A nanobody against an actinomycete DNA lyase

The target was a DNA-(apurinic or apyrimidinic site) lyase from Actinomycetota: MPEGHTIHRLARDMAELAGRRVTATSPQRRFSAEAVDQDTVVDVDAAGKHLLIDTSSDRTVHVHLGMRGKWLRFSPVTGEPMRQVRLRLATDGVAWDLIAPSVCEVLDPAGRDNLVGRLGPDPLRPDADPAEARRRIAAFRGPIGAALLDQGVIAGVGNVFRAEALHACRIAPDRRAGDLTGDELDGLWSTLTRMMATAVEDGRIVTVDAEDHLAVPEDRARRVYKQEACYDCGTPIEVTEIGGRTSYSCPRCQAR

The starting binder was a nanobody of 119 residues: EVQLLESGGGLVQPGGSLRLSCAASGRNSINMTMAWFRQAPGKERELVSEINVKGGTIYADSVKGRFTISRDNSKNTLYLQMNSLKPEDTAVYYCNASEDRATVMNVYWGQGTLVTVSS

Backbone model:
């Protein structure tokens, strides 16, 4: 399930294209590949759940994978892209093929600034301002569980990080976002930053204690998310709906 | 980065046998799905057989019962045992590896090894 950590990891993997001239093709013809064909990739960046590929013509390929989107990376390049490919970006030695994105478009610099400007601080970006994240959380009208899913409040957090971070901070998900103390807000930001950075390195969200995160079975990798009982204390997990998504919490660890 | 090198191809009579090997280098291929593809002259490359990370296998209908895919993780090597060979099995055989990284599927190819089956 793509939350911000997977998009940041994708951008890091795709950074091999930076400084290289690419060919761009769209077998589906549902993307204007000619706009960036033969450009040099300047940078591959992530902001929240958005992938941003900046090119030498001052254009940006903006991709949002949604729930079904995926890239195929071929090394070496051995053939034509499949018919369902929305966009192939290729060099002499590697091809990246995009399948089933929810968004694939070209932005000019103003469009790029608009997109990024609508997002809250991203815990994985070096330019993220924790004070701005605190202000946006404090101003949110509703429960903290809904605030964390709002990409205009904090970018890149989805349902798994919401559940796991609130549990680690011992914050009930139905607490009003405006009622969180400064210490609680700082702890939450710090926890999200740490968990999300670890998940970039692991390629998975593993929040339980383990020497080898990659050896942990997927169905036992979280402390509360989709668990029957709390990893820490054994209390049955409370399952509700907050912010239009299923909310998982431990009522003992996250007392009000 | 993963590099794949095939070996074991050659000339064989119909009804004969060959064993192909594919040595993987760079990173360990234990967490990759590995496969053999083949391409006959003038034809498209086609899947011959695949073995996933849990040892599950798939075979093309044209080779079922005659070919066996296996892997030795300690040697980082993929094998294809080809028995009861037919002239229509003549092709360049390619080793393939793929790694699922959630939003990215990495796909690697070897350079191929020629198998010729002629009477």
């Amino acid at each position: 399930m793509p939350e911000g950590h997977t998009i940041h990891r994708l951008a890091r993997d795709m950074a091999e294209l930076a400084g290289r001239r690419v060919t761009a093709t769209s077998p589906q013809r549902r993307f204007s590949a000619e706009a960036v064909d033969q450009d040099t990739v300047v940078d591959v960046d992530a902001a929240g759940k958005h992938l941003l590929i900046d090119t030498s013509s001052d254009r940006t390929v903006h991709v949002h994978l949604g729930m079904r989107g995926k890239w195929l990376r071929f090394s070496p390049v051995t053939g034509e892209p499949m018919r369902q490919v929305r966009l192939r970006l290729a060099t002499d030695g590697v091809a990246w093929d995009l399948i089933a994105p929810s968004v694939c478009e070209v932005l000019d610099p103003a469009g790029r600034d608009n997109l990024v400007g609508r997002l809250g601080p991203d815990p994985l970006r070096p330019d993220a301002d924790p004070a701005e994240a605190r202000r946006r959380i404090a101003a949110f009208r509703g429960p903290i569980g809904a605030a964390l899913l709002d990409q205009g409040v904090i970018a890149g957090v989805g349902n798994v990080f919401r559940a796991e971070a609130l549990h680690a901070c011992r914050i009930a998900p139905d607490r009003r976002a405006g009622d969180l103390t400064g210490d609680e807000l700082d702890g939450l930001w710090s926890t999200l930053t740490r968990m999300m950075a670890t998940a970039v390195e692991d390629g998975r969200i593993v929040t339980v204690d383990a020497e080898d995160h990659l050896a942990v079975p997927e169905d036992r990798a979280r402390r509360v998310y989709k668990q029957e009982a709390c990893y820490d204390c054994g209390t049955p997990i409370e399952v509700t709906e907050i912010g239009g998504r299923t909310s998982y919490s431990c009522p003992r660890c996250q007392a009000r | 980065e993963v590099q794949l090198l095939e070996s074991g191809g050659g000339l064989v009579q119909p009804g004969g046998s060959l064993r192909l090997s594919c040595a993987a280098s760079g990173r360990n291929s234990i967490n990759m799905t590995m496969a053999w593809f083949r391409q006959a002259p003038g034809k498209e490359r086609e899947l011959v057989s695949e073995i996933n990370v849990k040892g599950g296998t798939i075979y093309a209908d044209s080779v079922k019962g005659r070919f066996t895919i296996s892997r030795d993780n300690s040697k980082n090597t993929l094998y294809l045992q080809m028995n009861s060979l037919k002239p229509e099995d003549t092709a360049v055989y390619y080793c393939n590896a793929s790694e699922d990284r959630a939003t990215v599927m990495n796909v690697y190819w070897g350079q191929g090894t020629l198998v010729t089956v002629s009477s």

The site combined a target strand, K70 to S75, with nearby W96, a helix bearing T6, R9, L10, D13 and E16, and loop residues including P2, L65, T78 and G203. The binder, numbered sequentially along its chain, laid its CDR3 loop beside that strand. Its T103, M105 and V107, with framework W109, formed backbone hydrogen bonds to target W71, R73 and S75. Binder E1, D100 and R101 made salt bridges to target R73, K70 and D13, respectively.

All structures and changes in binding described here were computed, not measured. Each candidate was made from the working design, the best so far, and compared with it.

The first candidate carried N106→S in CDR3. As a result, predicted affinity fell sharply. The asparagine had only grazed target R73, yet with serine no reliable bound structure emerged. So slight a contact did not explain the loss, and the edit was dropped.

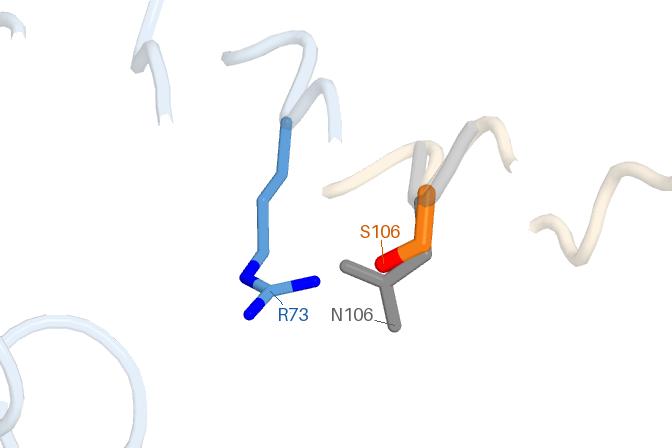
N106→S beside target R73, with the old side chain gray, the new one orange and target residues blue. Each close-up shows one of several predicted models, with close polar atoms joined by dashes; only those that persist from model to model count as bonds in the text.

Next came M105→E, which was predicted to bind far more weakly than the working design. Methionine had rested against target L72 while its backbone paired with W71 and R73. The variant could not be placed with confidence and was set aside. A carboxylate is costly to strip of water, and probably made a poor neighbor for the leucine.

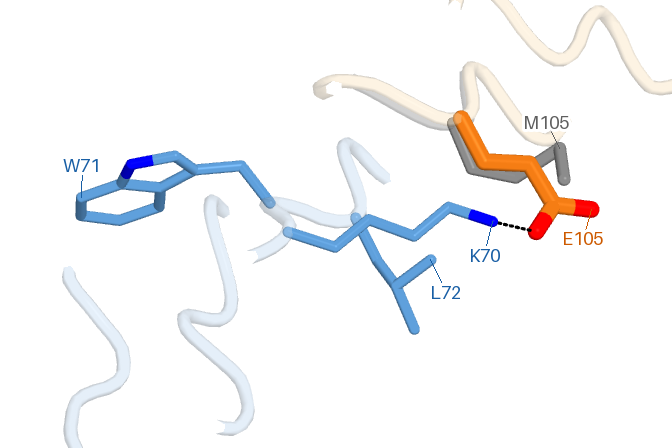
M105→E with target K70, W71 and L72.

According to the prediction, T103→N, V107→I and Y108→N together made the binder worse at holding the target. N103 kept threonine's contacts with target P2, L65 and W71, reached T6 and hydrogen-bonded to the G69 backbone. I107 matched valine's contacts, while N108 only brushed R73 and S75, where tyrosine had packed against S75. Binder R101 and A102 gained contacts around target D202, G203 and R9, but the salt bridges of E1 and R101 disappeared, as did A102's hydrogen bond to K70. No single edit could be blamed, and none was kept.

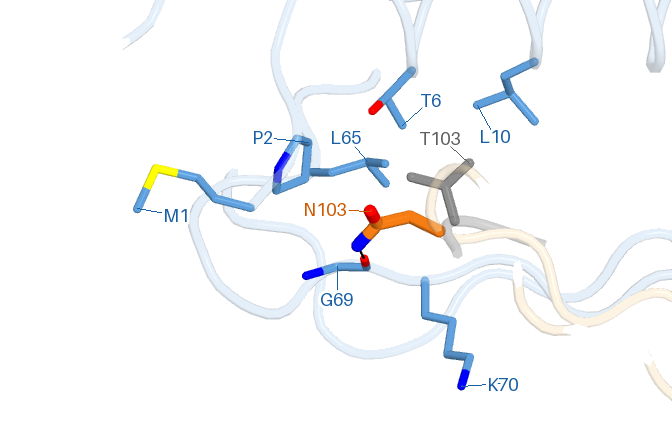
T103→N among target P2, T6, L10, L65 and G69.

When D100→R, R101→K and V107→P were introduced into the working design, modelled binding was greatly weakened. The old residues had supplied salt bridges to target K70 and D13 and backbone bonds to R73 and S75. No dependable pose replaced them, and the set was discarded. Proline lacks the amide hydrogen used in strand pairing, which made it a plausible cause, though it was not tested alone.

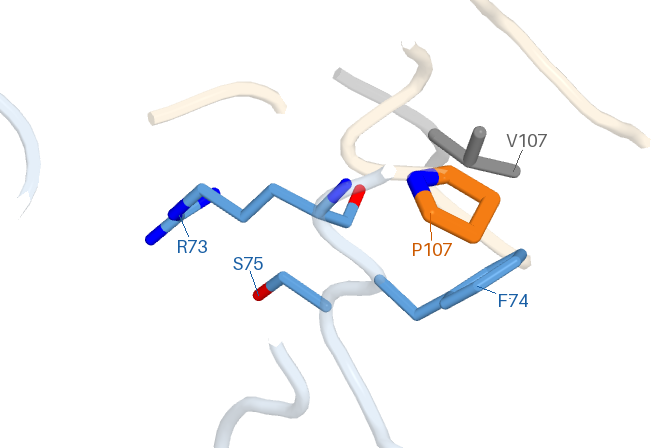
V107→P, laid onto the earlier pose, with target R73, F74 and S75.

Against the working design, the V104→T variant lost heavily on predicted affinity. Valine had nestled against target L10 and W96, whereas the threonine variant had no convincing placement. The two side chains are nearly the same shape, so the likely problem was a hydroxyl replacing a methyl in nonpolar surroundings. Valine stayed.

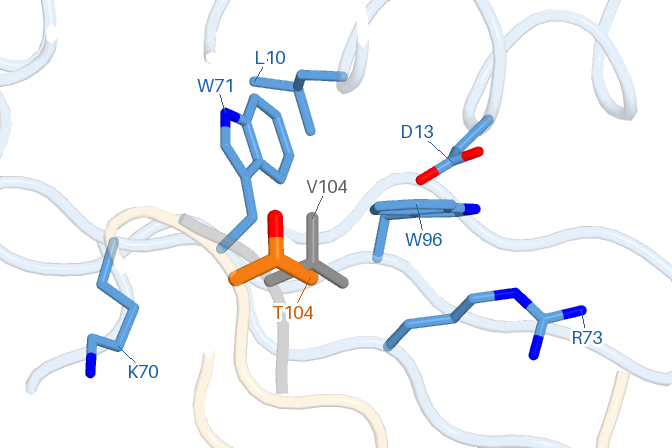
V104→T near target L10, W71 and W96.

With D100→G, computed affinity decreased steeply. Aspartate had formed a salt bridge with target K70, and the glycine variant yielded no trustworthy complex. The edit removed that charge pair but also allowed the backbone more freedom, which may have unsettled CDR3. It was not retained.

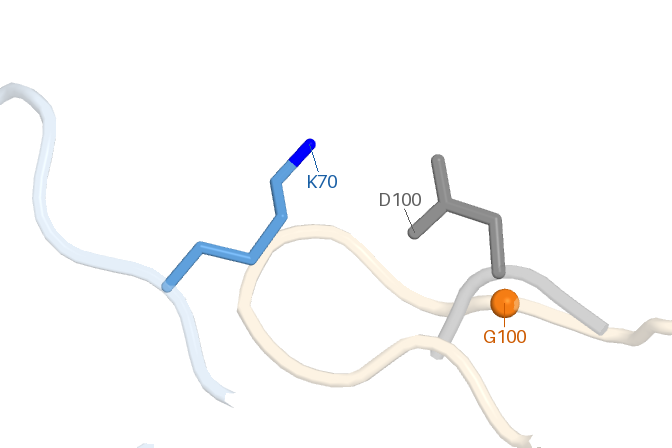
D100→G beside target K70.

The variant combining A102→M, T103→S and M105→Y was probably a much weaker binder than the working design. The original residues had bonded through their backbones to the target strand, with T103 against P2 and L65 and M105 against L72. The new pose was too uncertain to interpret. Serine's missing methyl or the bulk of the other replacements could have been responsible, and all were dropped.

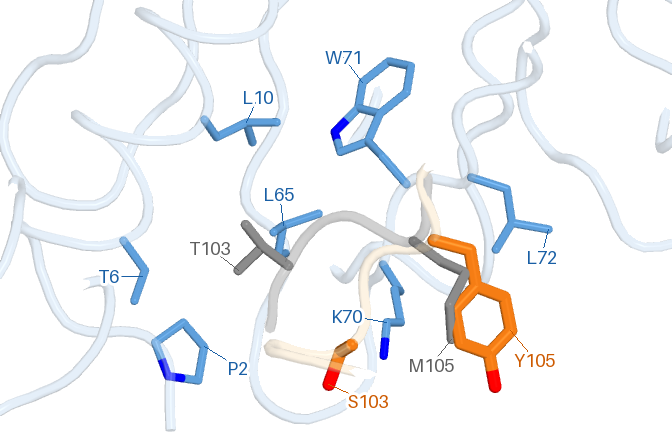
T103→S and M105→Y, laid onto the earlier pose, near target P2, L65, W71 and L72.

On its own, V107→I was predicted to make the binder better at holding the target. Like valine, isoleucine paired with the backbone of target R73 and S75 and leaned on F74. The contacts did not distinguish them, but the extra carbon may have covered the aromatic ring more fully while preserving the beta-branching that suits a strand. The edit entered the working design, having earlier been obscured by its companions at 103 and 108.

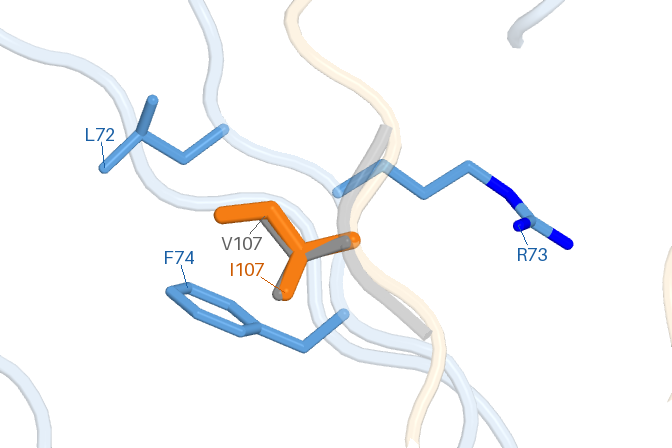
V107→I with target L72, R73 and F74.

Introducing N106→W improved predicted binding. Where asparagine had scarcely met target R73, tryptophan packed against both R73 and D13. Binder V104 exchanged its contact with L10 for one with W71, and R101 lost its salt bridge to D13. A broad aromatic ring can lie favorably along an arginine, and this packing apparently outweighed the losses. Together with the serine result, it suggested that the position rewarded size. W106 was carried forward.

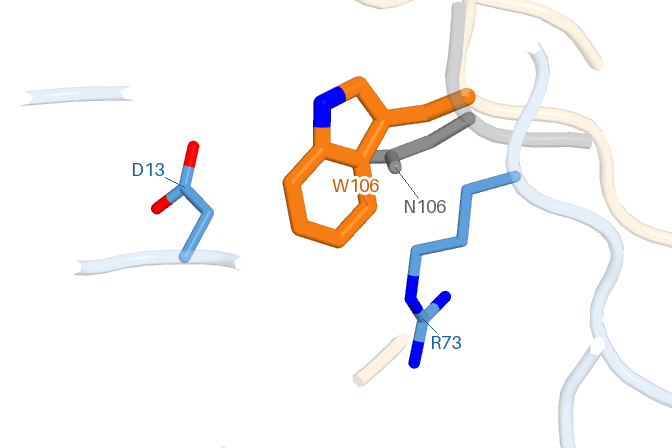
N106→W with target D13 and R73.

Against the updated working design, the variant with S29→V, A102→E and M105→L roughly tied on computed affinity. Position 29, in CDR1, made no lasting target contact with either residue. E102 kept alanine's backbone bond to target K70, and L105 kept methionine's strand pairing and contact with L72. The working design stood.

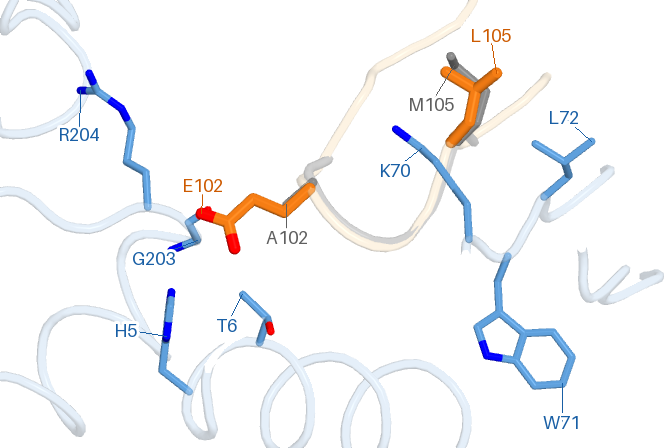
M105→L and A102→E near target T6, K70, L72 and G203.

As a result of V104→A, M105→R and Y108→E, predicted affinity dropped a long way. The binder shifted, and A104 only skimmed target K70 and W71, where valine had packed on W71 and W96. Position 105 lost its strand pairing and L72 contact, its arginine lying instead against the like-charged target R9. E108 hardly reached R73, tyrosine's packing on S75 was gone, and binder E1 lost its hold on R73 and S75. Trading hydrophobic surface for charge plausibly loosened the strand, though the edits could not be separated. None was adopted.

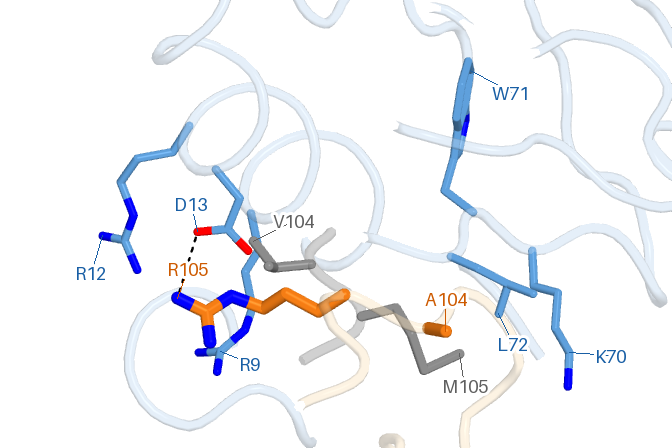
M105→R and V104→A, with the old binder laid onto the new pose, near target R9, D13, W71 and L72.

Versus the working design, the variant with M105→L alone was predicted to be about as good a binder. Leucine preserved the backbone bonds to target W71 and R73 and the packing on L72. Given the glutamate result, an aliphatic side chain seemed to matter more than methionine itself. M105 remained.

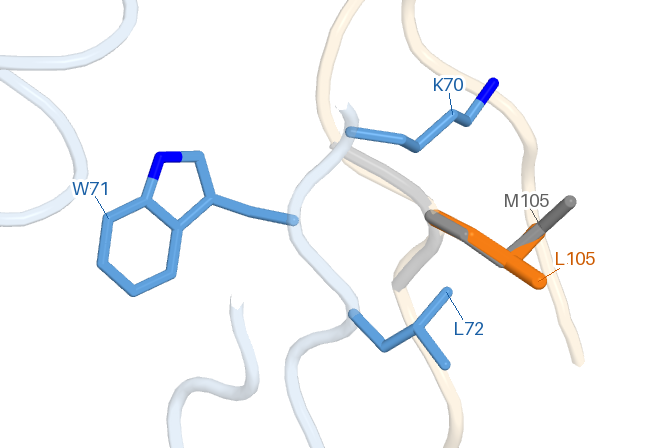
M105→L with target K70, W71 and L72.

According to the prediction, I107→S made the binder far worse at holding the target. Serine still touched target F74 and still paired with R73 and S75, so the contacts alone did not account for the result. The order of isoleucine, then valine, then serine suggested that the amount of nonpolar surface against F74 mattered. Isoleucine stayed.

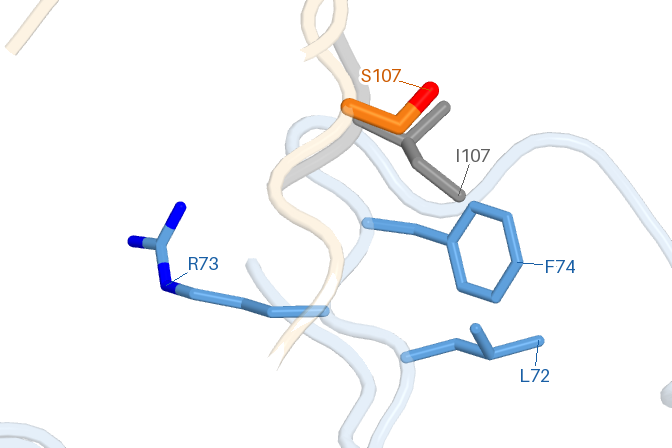
I107→S with target L72, R73 and F74.

When A102→E was introduced by itself, modelled binding was essentially unchanged. Both residues bonded to target K70 through the backbone, which presumably left the side chain free to vary. Alanine was retained.

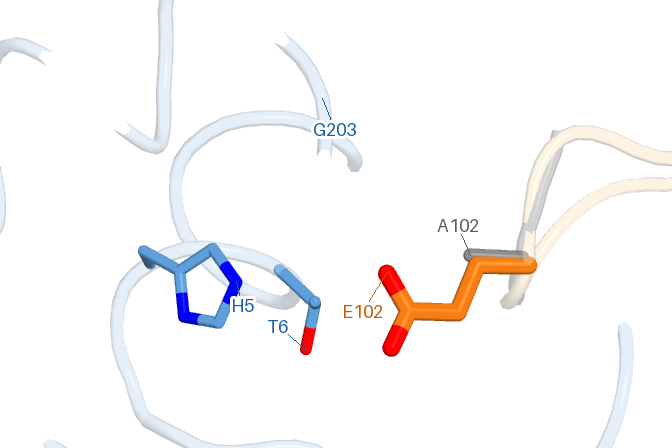
A102→E near target H5, T6 and G203.

Against the working design, the variant with I30→S, D100→K and T103→V won on predicted affinity. Position 30, in CDR1, had no steady contact before or after. K100 gave up the salt bridge to target K70 and found no regular partner. V103 kept the backbone bond to W71 and the packing on P2 and L65, and added T6. Meanwhile binder A102 lost its bond to K70, and V104 its packing on W71.

Replacing a hydroxyl with a methyl may have suited the largely nonpolar niche at 103, but no variant isolated that edit. The K70 salt bridge was evidently dispensable here, so its loss might not have been the whole explanation for D100→G. All three edits were carried forward.

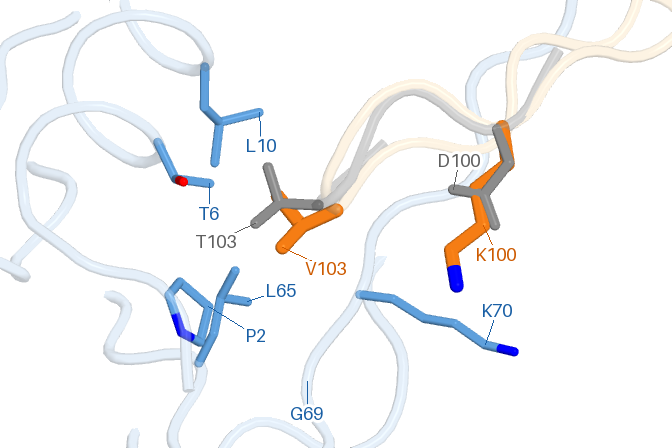
T103→V and D100→K near target P2, T6, L65 and K70.

With A102→E added in this new setting, predicted affinity held about level. Alanine had lain at the fringe of target T6 and G203, and glutamate packed against both. The cost of partly shielding a charge may have offset the closer contact. The edit was not kept.

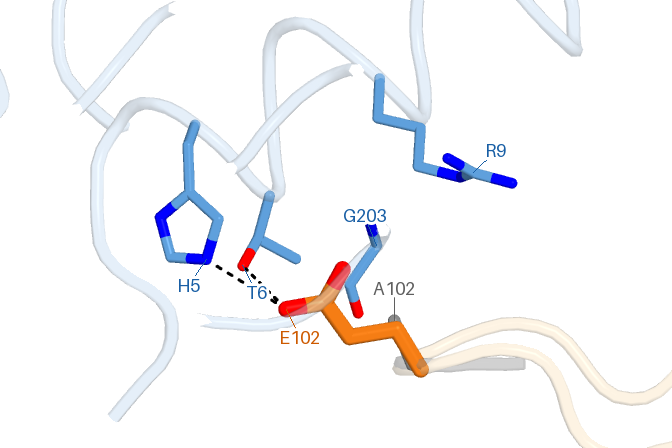
A102→E near target H5, T6, R9 and G203.

The best design overall carried I30→S, D100→K, T103→V, N106→W and V107→I. It had a confidently modelled interface and was predicted to bind far better than the starting nanobody: EVQLLESGGGLVQPGGSLRLSCAASGRNSSNMTMAWFRQAPGKERELVSEINVKGGTIYADSVKGRFTISRDNSKNTLYLQMNSLKPEDTAVYYCNASEKRAVVMWIYWGQGTLVTVSS

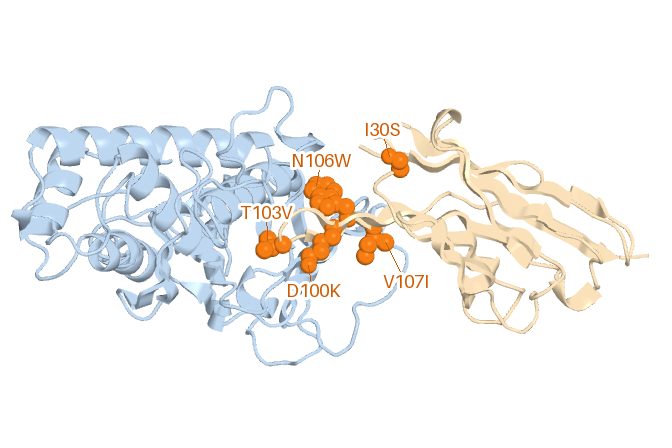
The final complex, with the target pale blue, the binder pale orange and the side chains changed from the start as orange spheres.

For this target, the predictions favored a binder strand running from 103 to 109, paired with the backbone of target W71, R73 and S75 and supported by mostly hydrophobic side chains. They favored valine at 104 against W96, methionine or leucine at 105 against L72, tryptophan at 106 across D13, R73 and W96, and isoleucine at 107 against F74. Valine at 103 fitted among P2, T6 and L65, although its evidence was shared with other edits. Binder Y108 on S75, W109 on T78 and E1 at R73 and S75 completed the interface, without being tested individually.

Position 102 accepted alanine or glutamate, and the salt bridges to target K70 and D13 could be spared. The predictions weighed against glycine at 100, a hydroxyl in place of valine's methyl at 104, charge at 105 and serine at 106 or 107. Proline within the paired strand was also suspect, on chemical grounds and from one combined candidate.